A nanobody against a LexA DNA-binding domain protein from Thermus

How does a binder cover a surface where oily and charged groups sit side by side? That is the problem posed by our target, a LexA repressor DNA-binding domain-containing protein from Thermus. The site spans helices, loops and strands, with leucines and a phenylalanine lying among arginines, lysines and glutamates. Burying hydrocarbon is generally favorable, but a polar group that gives up its water needs a partner in return.

The target sequence is: MTLSFLASLTAKRQETLKAFLVFLAREGRFPTGQELARTMGINPDSVWYRLRALSREGLVSRKGGVYTLTEKGLATVQALGSSVWKDDEEVQKALRLLGYGGAAEDKR

The starting nanobody is: QLQLVESGGGLVQAGGSMRLSCAASGSINVIFTGWHRQAPGKQRELVAAINSADTYYDDSVKGRFTISRDNTKNTVYLQMNSLKVEDTAVYYCARLYRGSDLHFYWGQGTQVTVSS

All structures and outcomes here are a model's predictions, plausible but untested by experiment. Residues are numbered sequentially along each chain, without an antibody scheme. Mutations are always in the binder, and each variant is compared with the template, the best design so far.

At the start, the binder's CDR1 rests Ile31 and Phe32 on target leucines, while CDR2 meets the helix carrying the target's Arg96 and Leu97. CDR3 stretches from the target's Phe30 loop to its Leu69 strand, and framework residues help cover that loop.

We begin with N51F/R98N, which ranks far lower than the starting design. In the template, binder Asn51 hydrogen-bonds to the backbone of target Arg96 and Leu97, and binder Arg98 forms a salt bridge with target Glu71. The variant cannot be placed reliably, plausibly because phenylalanine cannot make those hydrogen bonds and asparagine lacks the charge.

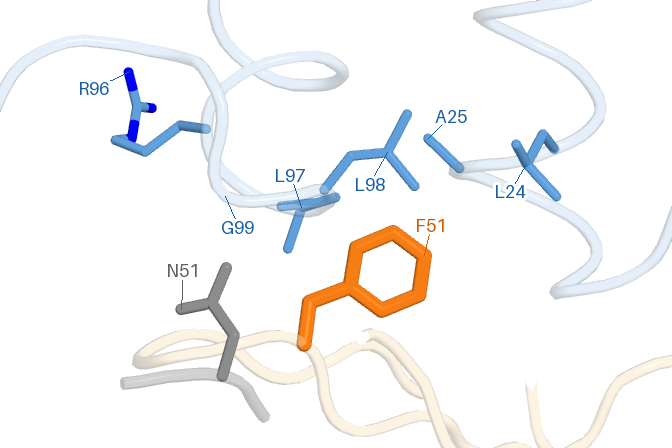
N51F near target Arg96 and Leu97, with the old side chain gray, the new one orange and target residues blue. Dashes in these pictures mark polar contacts in a single prediction; some don't hold up in repeat predictions, and the text doesn't count them.

With N51K/D101R, the modelled interface deteriorates sharply, and again no dependable arrangement emerges. Besides Asn51, the binder gives up Asp101, which hydrogen-bonds to target Ser61. Two new positive charges may be unwelcome near the target's Arg96 and Lys63.

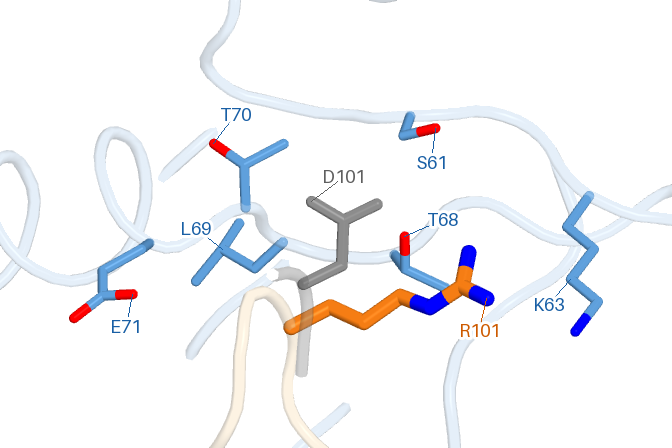
D101R beside target Ser61, Lys63, Thr68 and Thr70.

Next, I28L/D54E leaves the ranking about level. Neither residue at binder position 28, in CDR1, keeps contact with the target. In CDR2, Glu54 retains the aspartate's salt bridge to target Arg96 and adds packing against it, without evident benefit. We keep the starting template.

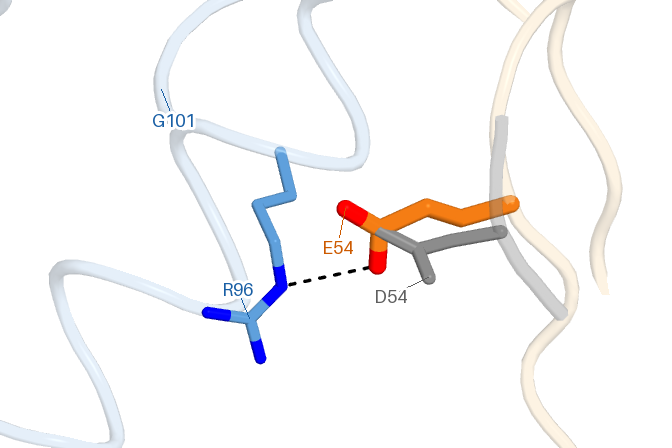
D54E with target Arg96 and Gly101.

A53L/H103E improves the modelled interface. Neither original residue has a lasting contact, whereas Leu53 in CDR2 now rests on target Gly99, and Glu103 in CDR3 forms a salt bridge with target Lys63. Either addition could account for the gain, and both enter the new template.

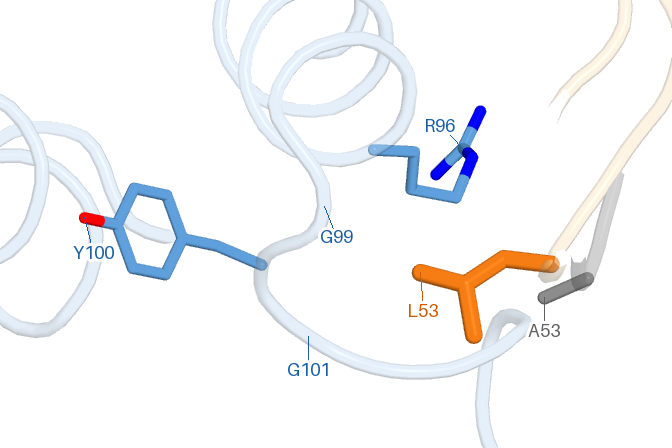
A53L near target Arg96, Gly99 and Tyr100.

On that background, D54E/Y56F ranks higher and becomes the template. Binder Glu54 again lies along target Arg96. Where the binder's Tyr56 met only target Lys93, Phe56 also reaches Arg96 and Leu97. Since D54E appeared in a neutral pair earlier, the ring is the likelier contributor, perhaps settling against the helix more easily without its hydroxyl, though it is not tested alone.

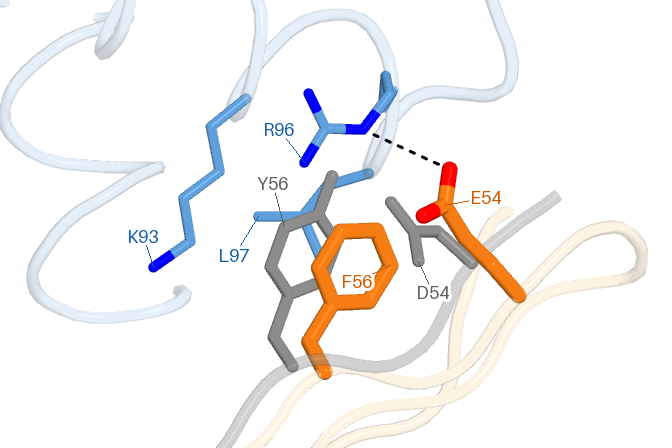
Y56F and D54E against target Lys93, Arg96 and Leu97.

Now take I31W/D101Y, which ranks much lower. Binder Trp31 reaches beyond target Leu98 to Leu74 and Ala103. Binder Tyr101 forfeits the aspartate's hydrogen bond to target Ser61 and the salt bridge it makes in this template with target Lys63. The nanobody shifts, and its Phe32 leaves target Leu24, suggesting that the added bulk disturbs the existing fit.

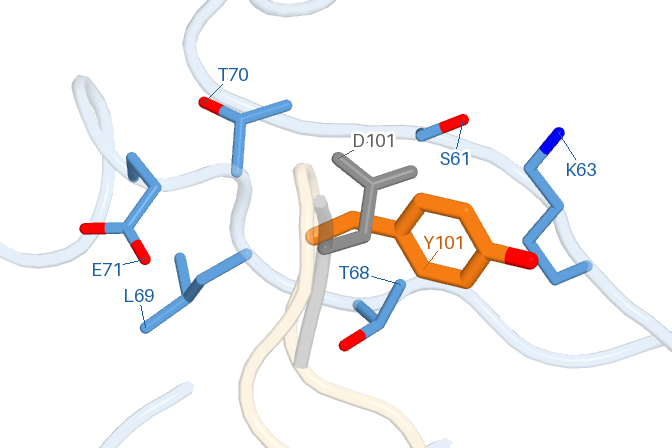
D101Y among target Ser61, Lys63 and Thr68.

I31L/S100K makes no appreciable difference, so the template stands. Binder Leu31 only grazes target Leu97 and Leu98, where isoleucine sat against Leu98. In CDR3, Lys100 stays at the fringe of target Glu71, as serine did, and forms no salt bridge despite the opposite charges.

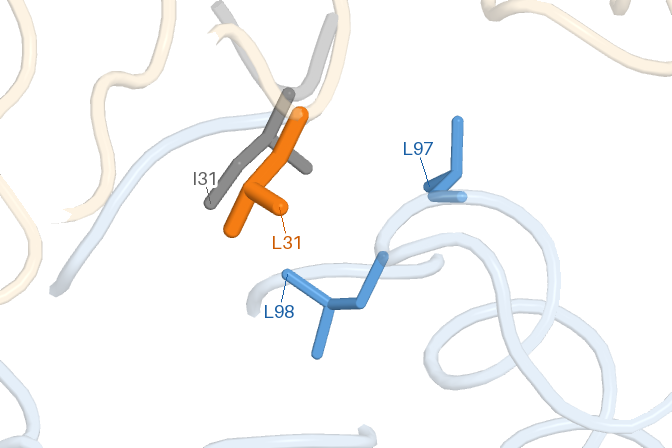
I31L next to target Leu97 and Leu98.

Under R98E/L102I, the modelled interface deteriorates badly. Binder Glu98 puts a negative charge beside target Glu71, presumably turning attraction into repulsion. Binder Ile102 still touches target Phe30 and Leu74, but loses leucine's backbone hydrogen bond to target Leu69, and the neighboring binder Asp101 comes off target Thr70. Branching close to the backbone may interfere with this pairing.

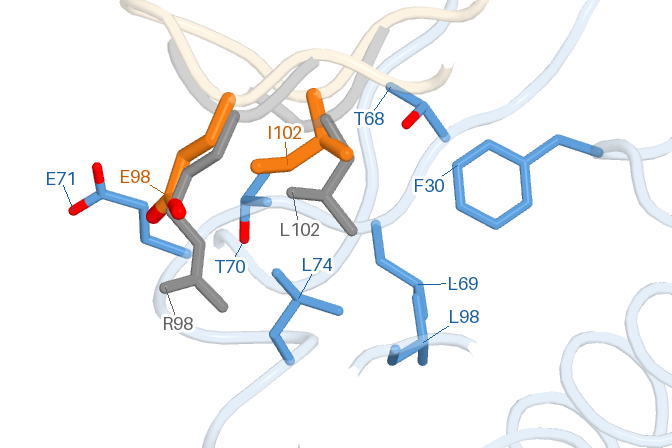
L102I and R98E with target Phe30, Leu69, Glu71 and Leu74.

The pair I31P/F56R ranks far below the template. Binder Pro31 keeps the contact with target Leu98. Binder Arg56 holds on to target Leu97 and finds the backbone of Ala25, but leaves Lys93 and Arg96, whose charge it shares. Packing also disappears between binder Phe32 and target Leu24, and between binder Glu54 and target Arg96. Repulsion and a proline-constrained CDR1 are both possible causes.

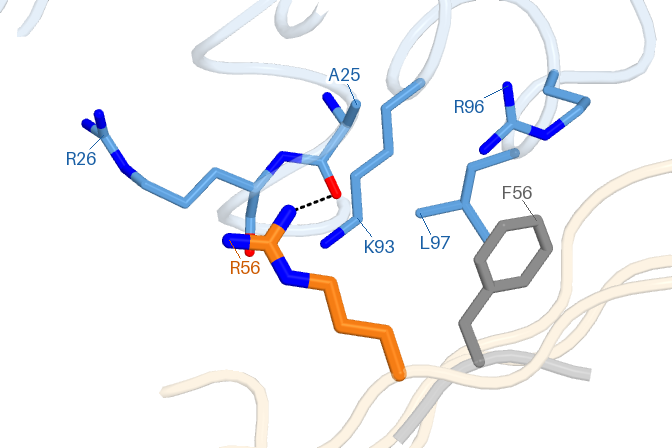
F56R near target Ala25, Lys93, Arg96 and Leu97.

For F32W/G99L, the result is a large drop in rank. Binder Trp32 stays on target Leu97 but trades Leu24 for Gly28, while the framework's Trp106 loses target Arg29. Binder position 99 hardly meets target Glu71 either way. The larger ring may fit poorly, although replacing glycine could also strain CDR3.

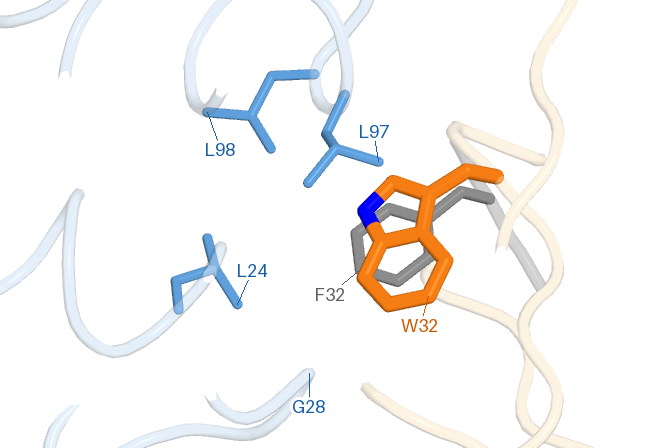
F32W among target Leu24, Gly28 and Leu97.

F32G/F104Y ranks far lower too, with no trustworthy placement of the binder. In the template, the binder's Phe32 and Phe104 both lie against target Leu24, and Phe104 also covers target Gly28, Arg29 and Phe30. Deleting one ring and adding a hydroxyl to the other probably disrupts this shared hydrophobic patch.

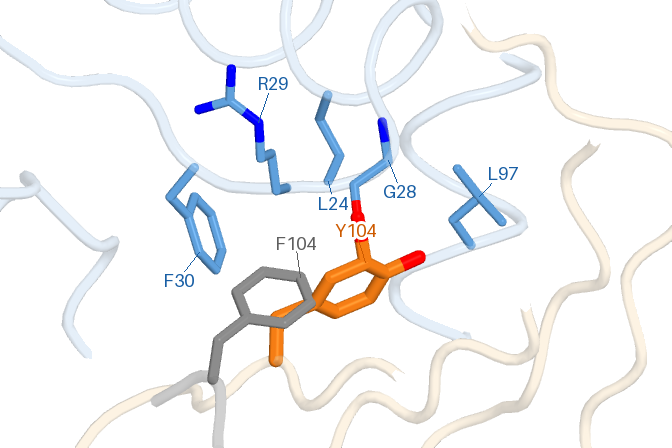
F104Y with target Leu24, Gly28, Arg29 and Phe30.

When we turn to R98Y/F104D, the modelled interface deteriorates severely. Binder Tyr98 touches target Glu71 but cannot form the salt bridge, and binder Asp104 merely brushes the loop that phenylalanine covered. The nanobody moves, and its His36 loses a hydrogen bond to the backbone of target Gly28. A small charged group seems a poor substitute for the ring, though the lost bridge may matter as well.

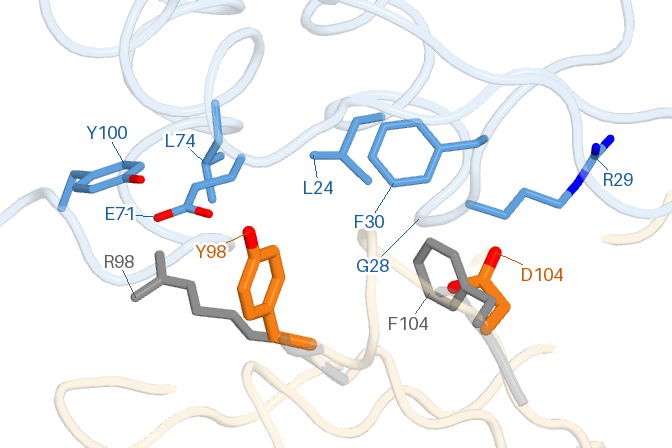
R98Y and F104D with target Arg29, Phe30 and Glu71.

N51W/D101Q comes out much lower in the ranking. Binder Trp51 leans on target Leu97 without asparagine's hydrogen bonds, while binder Gln101 keeps the bond to target Ser61 but loses the bridge to Lys63. The binder is displaced, and its Phe32, Leu46 and Phe56 each lose a contact. This fits a need for a small polar residue at position 51, although no replacement there comes alone.

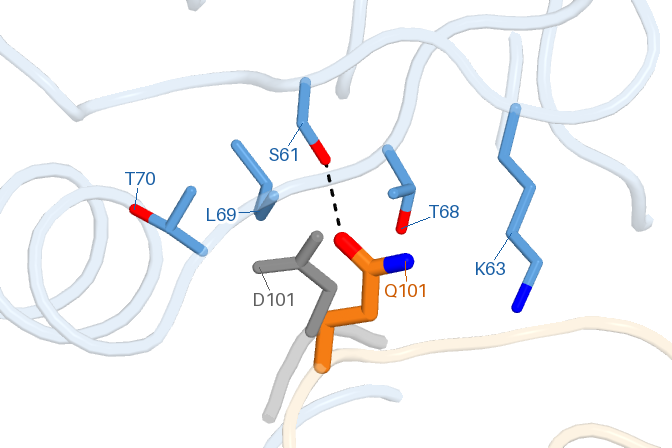
D101Q beside target Ser61, Lys63 and Thr68.

With L53D/F56I, the design ranks lower. Binder Asp53 gives up leucine's contact with target Gly99 and only skims Gly102. Binder Ile56 retains target Lys93 and Leu97 but misses Arg96. Both mutations reduce the nonpolar surface that CDR2 lays on the target, which may explain the decline.

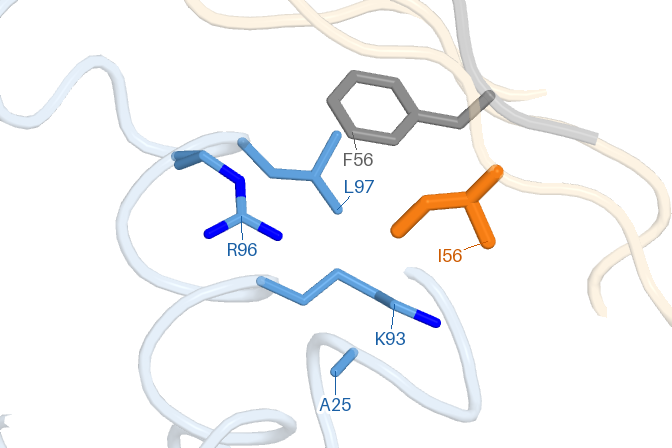
F56I against target Lys93, Arg96 and Leu97.

E54Q/L102W ranks far lower, and the model cannot settle on where the binder sits. In the template, binder Glu54 forms a salt bridge with target Arg96, while binder Leu102 nestles against target Phe30 and Leu74 and hydrogen-bonds through its backbone to target Thr68 and Leu69. Tryptophan may be too large for that space, and the neutral glutamine cannot keep the bridge, so either mutation could contribute.

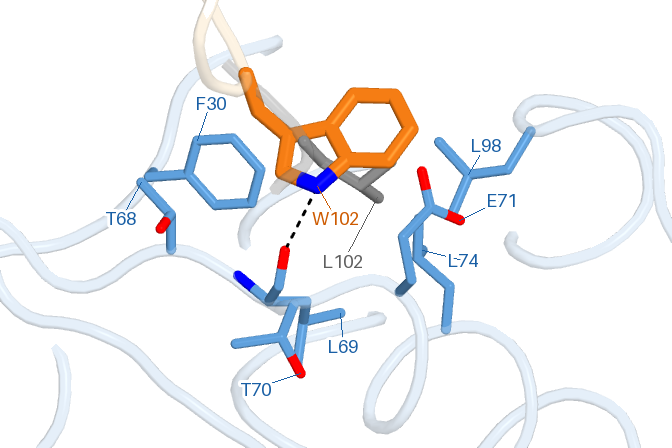
L102W among target Phe30, Thr68, Leu69 and Leu74.

Now consider D101I/E103T, where the modelled interface improves. Both binder salt bridges to target Lys63 disappear, along with the hydrogen bond to target Ser61. Instead, binder Ile101 lies across target Lys63, Thr68 and Thr70, and binder Thr103 also rests on that lysine. Exposed salt bridges often barely repay the cost of shedding water, so covering the hydrocarbon parts of lysine and threonine may be worth more. This variant becomes the template.

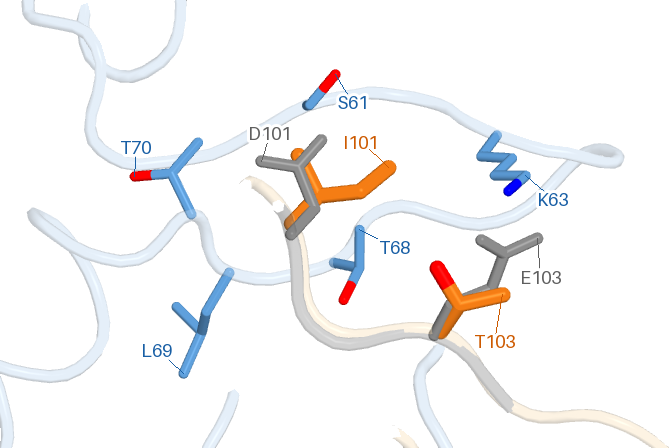
D101I and E103T with target Lys63, Thr68 and Thr70.

S27Y/R98N sends the ranking far lower. Binder position 27 has no persistent contact before or after. Binder Asn98 loses arginine's hold on target Glu71, and binder Phe104 slips off target Leu24. The missing salt bridge is the likeliest cause, consistent with every earlier variant that replaces Arg98.

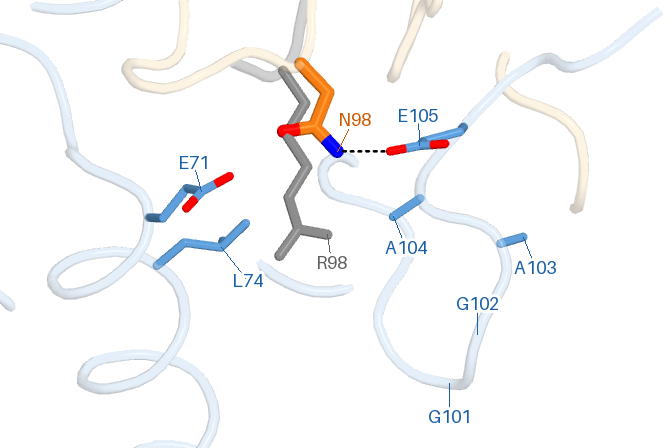
R98N near target Glu71 and Leu74.

E54D/I101D restores two starting residues, and the modelled interface deteriorates. Binder Asp54 now scarcely reaches target Arg96. Binder Asp101 regains its bonds to target Ser61 and Lys63 but lacks isoleucine's packing on Thr68, while binder Thr103 adds a hydrogen bond to target Lys63. These polar gains apparently fail to offset the losses at one or both positions.

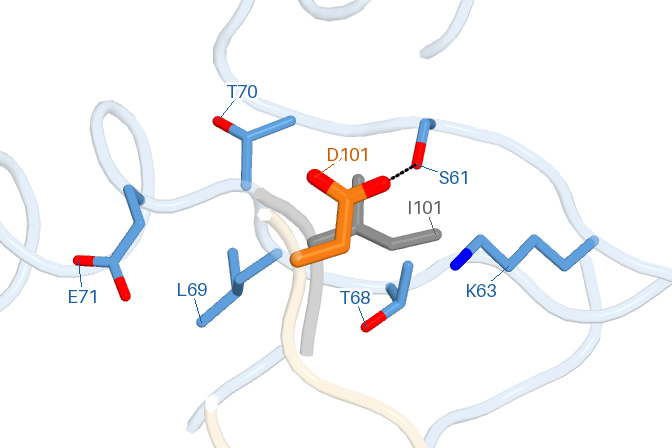
I101D among target Ser61, Lys63, Thr68 and Thr70.

The variant N29Y/Y105E ranks lower than the template. Neither binder position, one in CDR1 and one in CDR3, holds a stable contact with the target before or after, so the contacts do not explain this result.

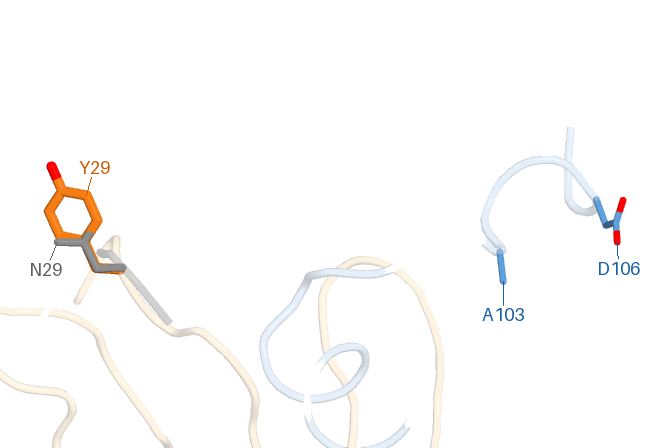
N29Y with target Ala103 and Asp106.

The best design overall therefore carries A53L/D54E/Y56F/D101I/H103T. It ranks far higher than the start, and its interface is predicted with confidence.

Its sequence is: QLQLVESGGGLVQAGGSMRLSCAASGSINVIFTGWHRQAPGKQRELVAAINSLETFYDDSVKGRFTISRDNTKNTVYLQMNSLKVEDTAVYYCARLYRGSILTFYWGQGTQVTVSS

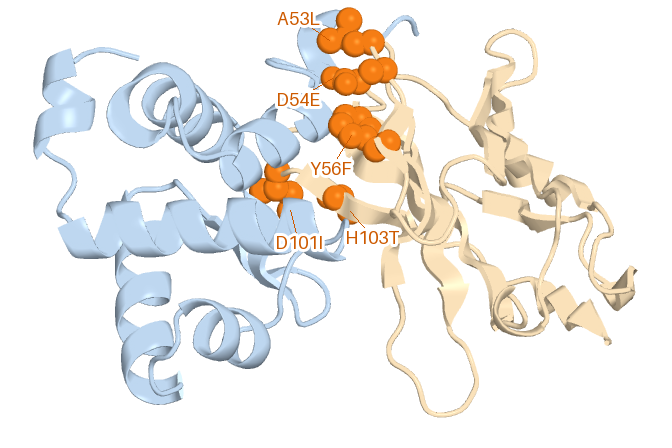
The whole final complex, with the target pale blue, the binder pale orange and side chains that differ from the start as orange spheres.

So what does this target want? Because the mutations come in pairs, preferences at single positions remain inferences. The predictions favor a hydrophobic center, with binder Phe32 and Phe104 sharing target Leu24, and binder Leu102 covering target Phe30 and Leu74 while its backbone pairs with Leu69. They also favor keeping two polar anchors: binder Asn51 against the backbone of target Arg96 and Leu97, and binder Arg98 opposite target Glu71.

Around that center, the predictions favor added packing. In CDR2, that means Leu53 on target Gly99, Phe56 along the target helix, and Glu54 reaching target Arg96. In CDR3, Ile101 with Thr103 suits the surface around target Lys63 better than two acids do. At binder position 31, either isoleucine or leucine appears acceptable.

The changes to avoid, on these predictions, are bulkier residues at binder positions 31, 32, 51 and 102, loss of the central phenylalanines, and charges that face their own kind. An opposite charge alone does not guarantee stronger predicted binding, since the side chain also has to fit the surface beneath it.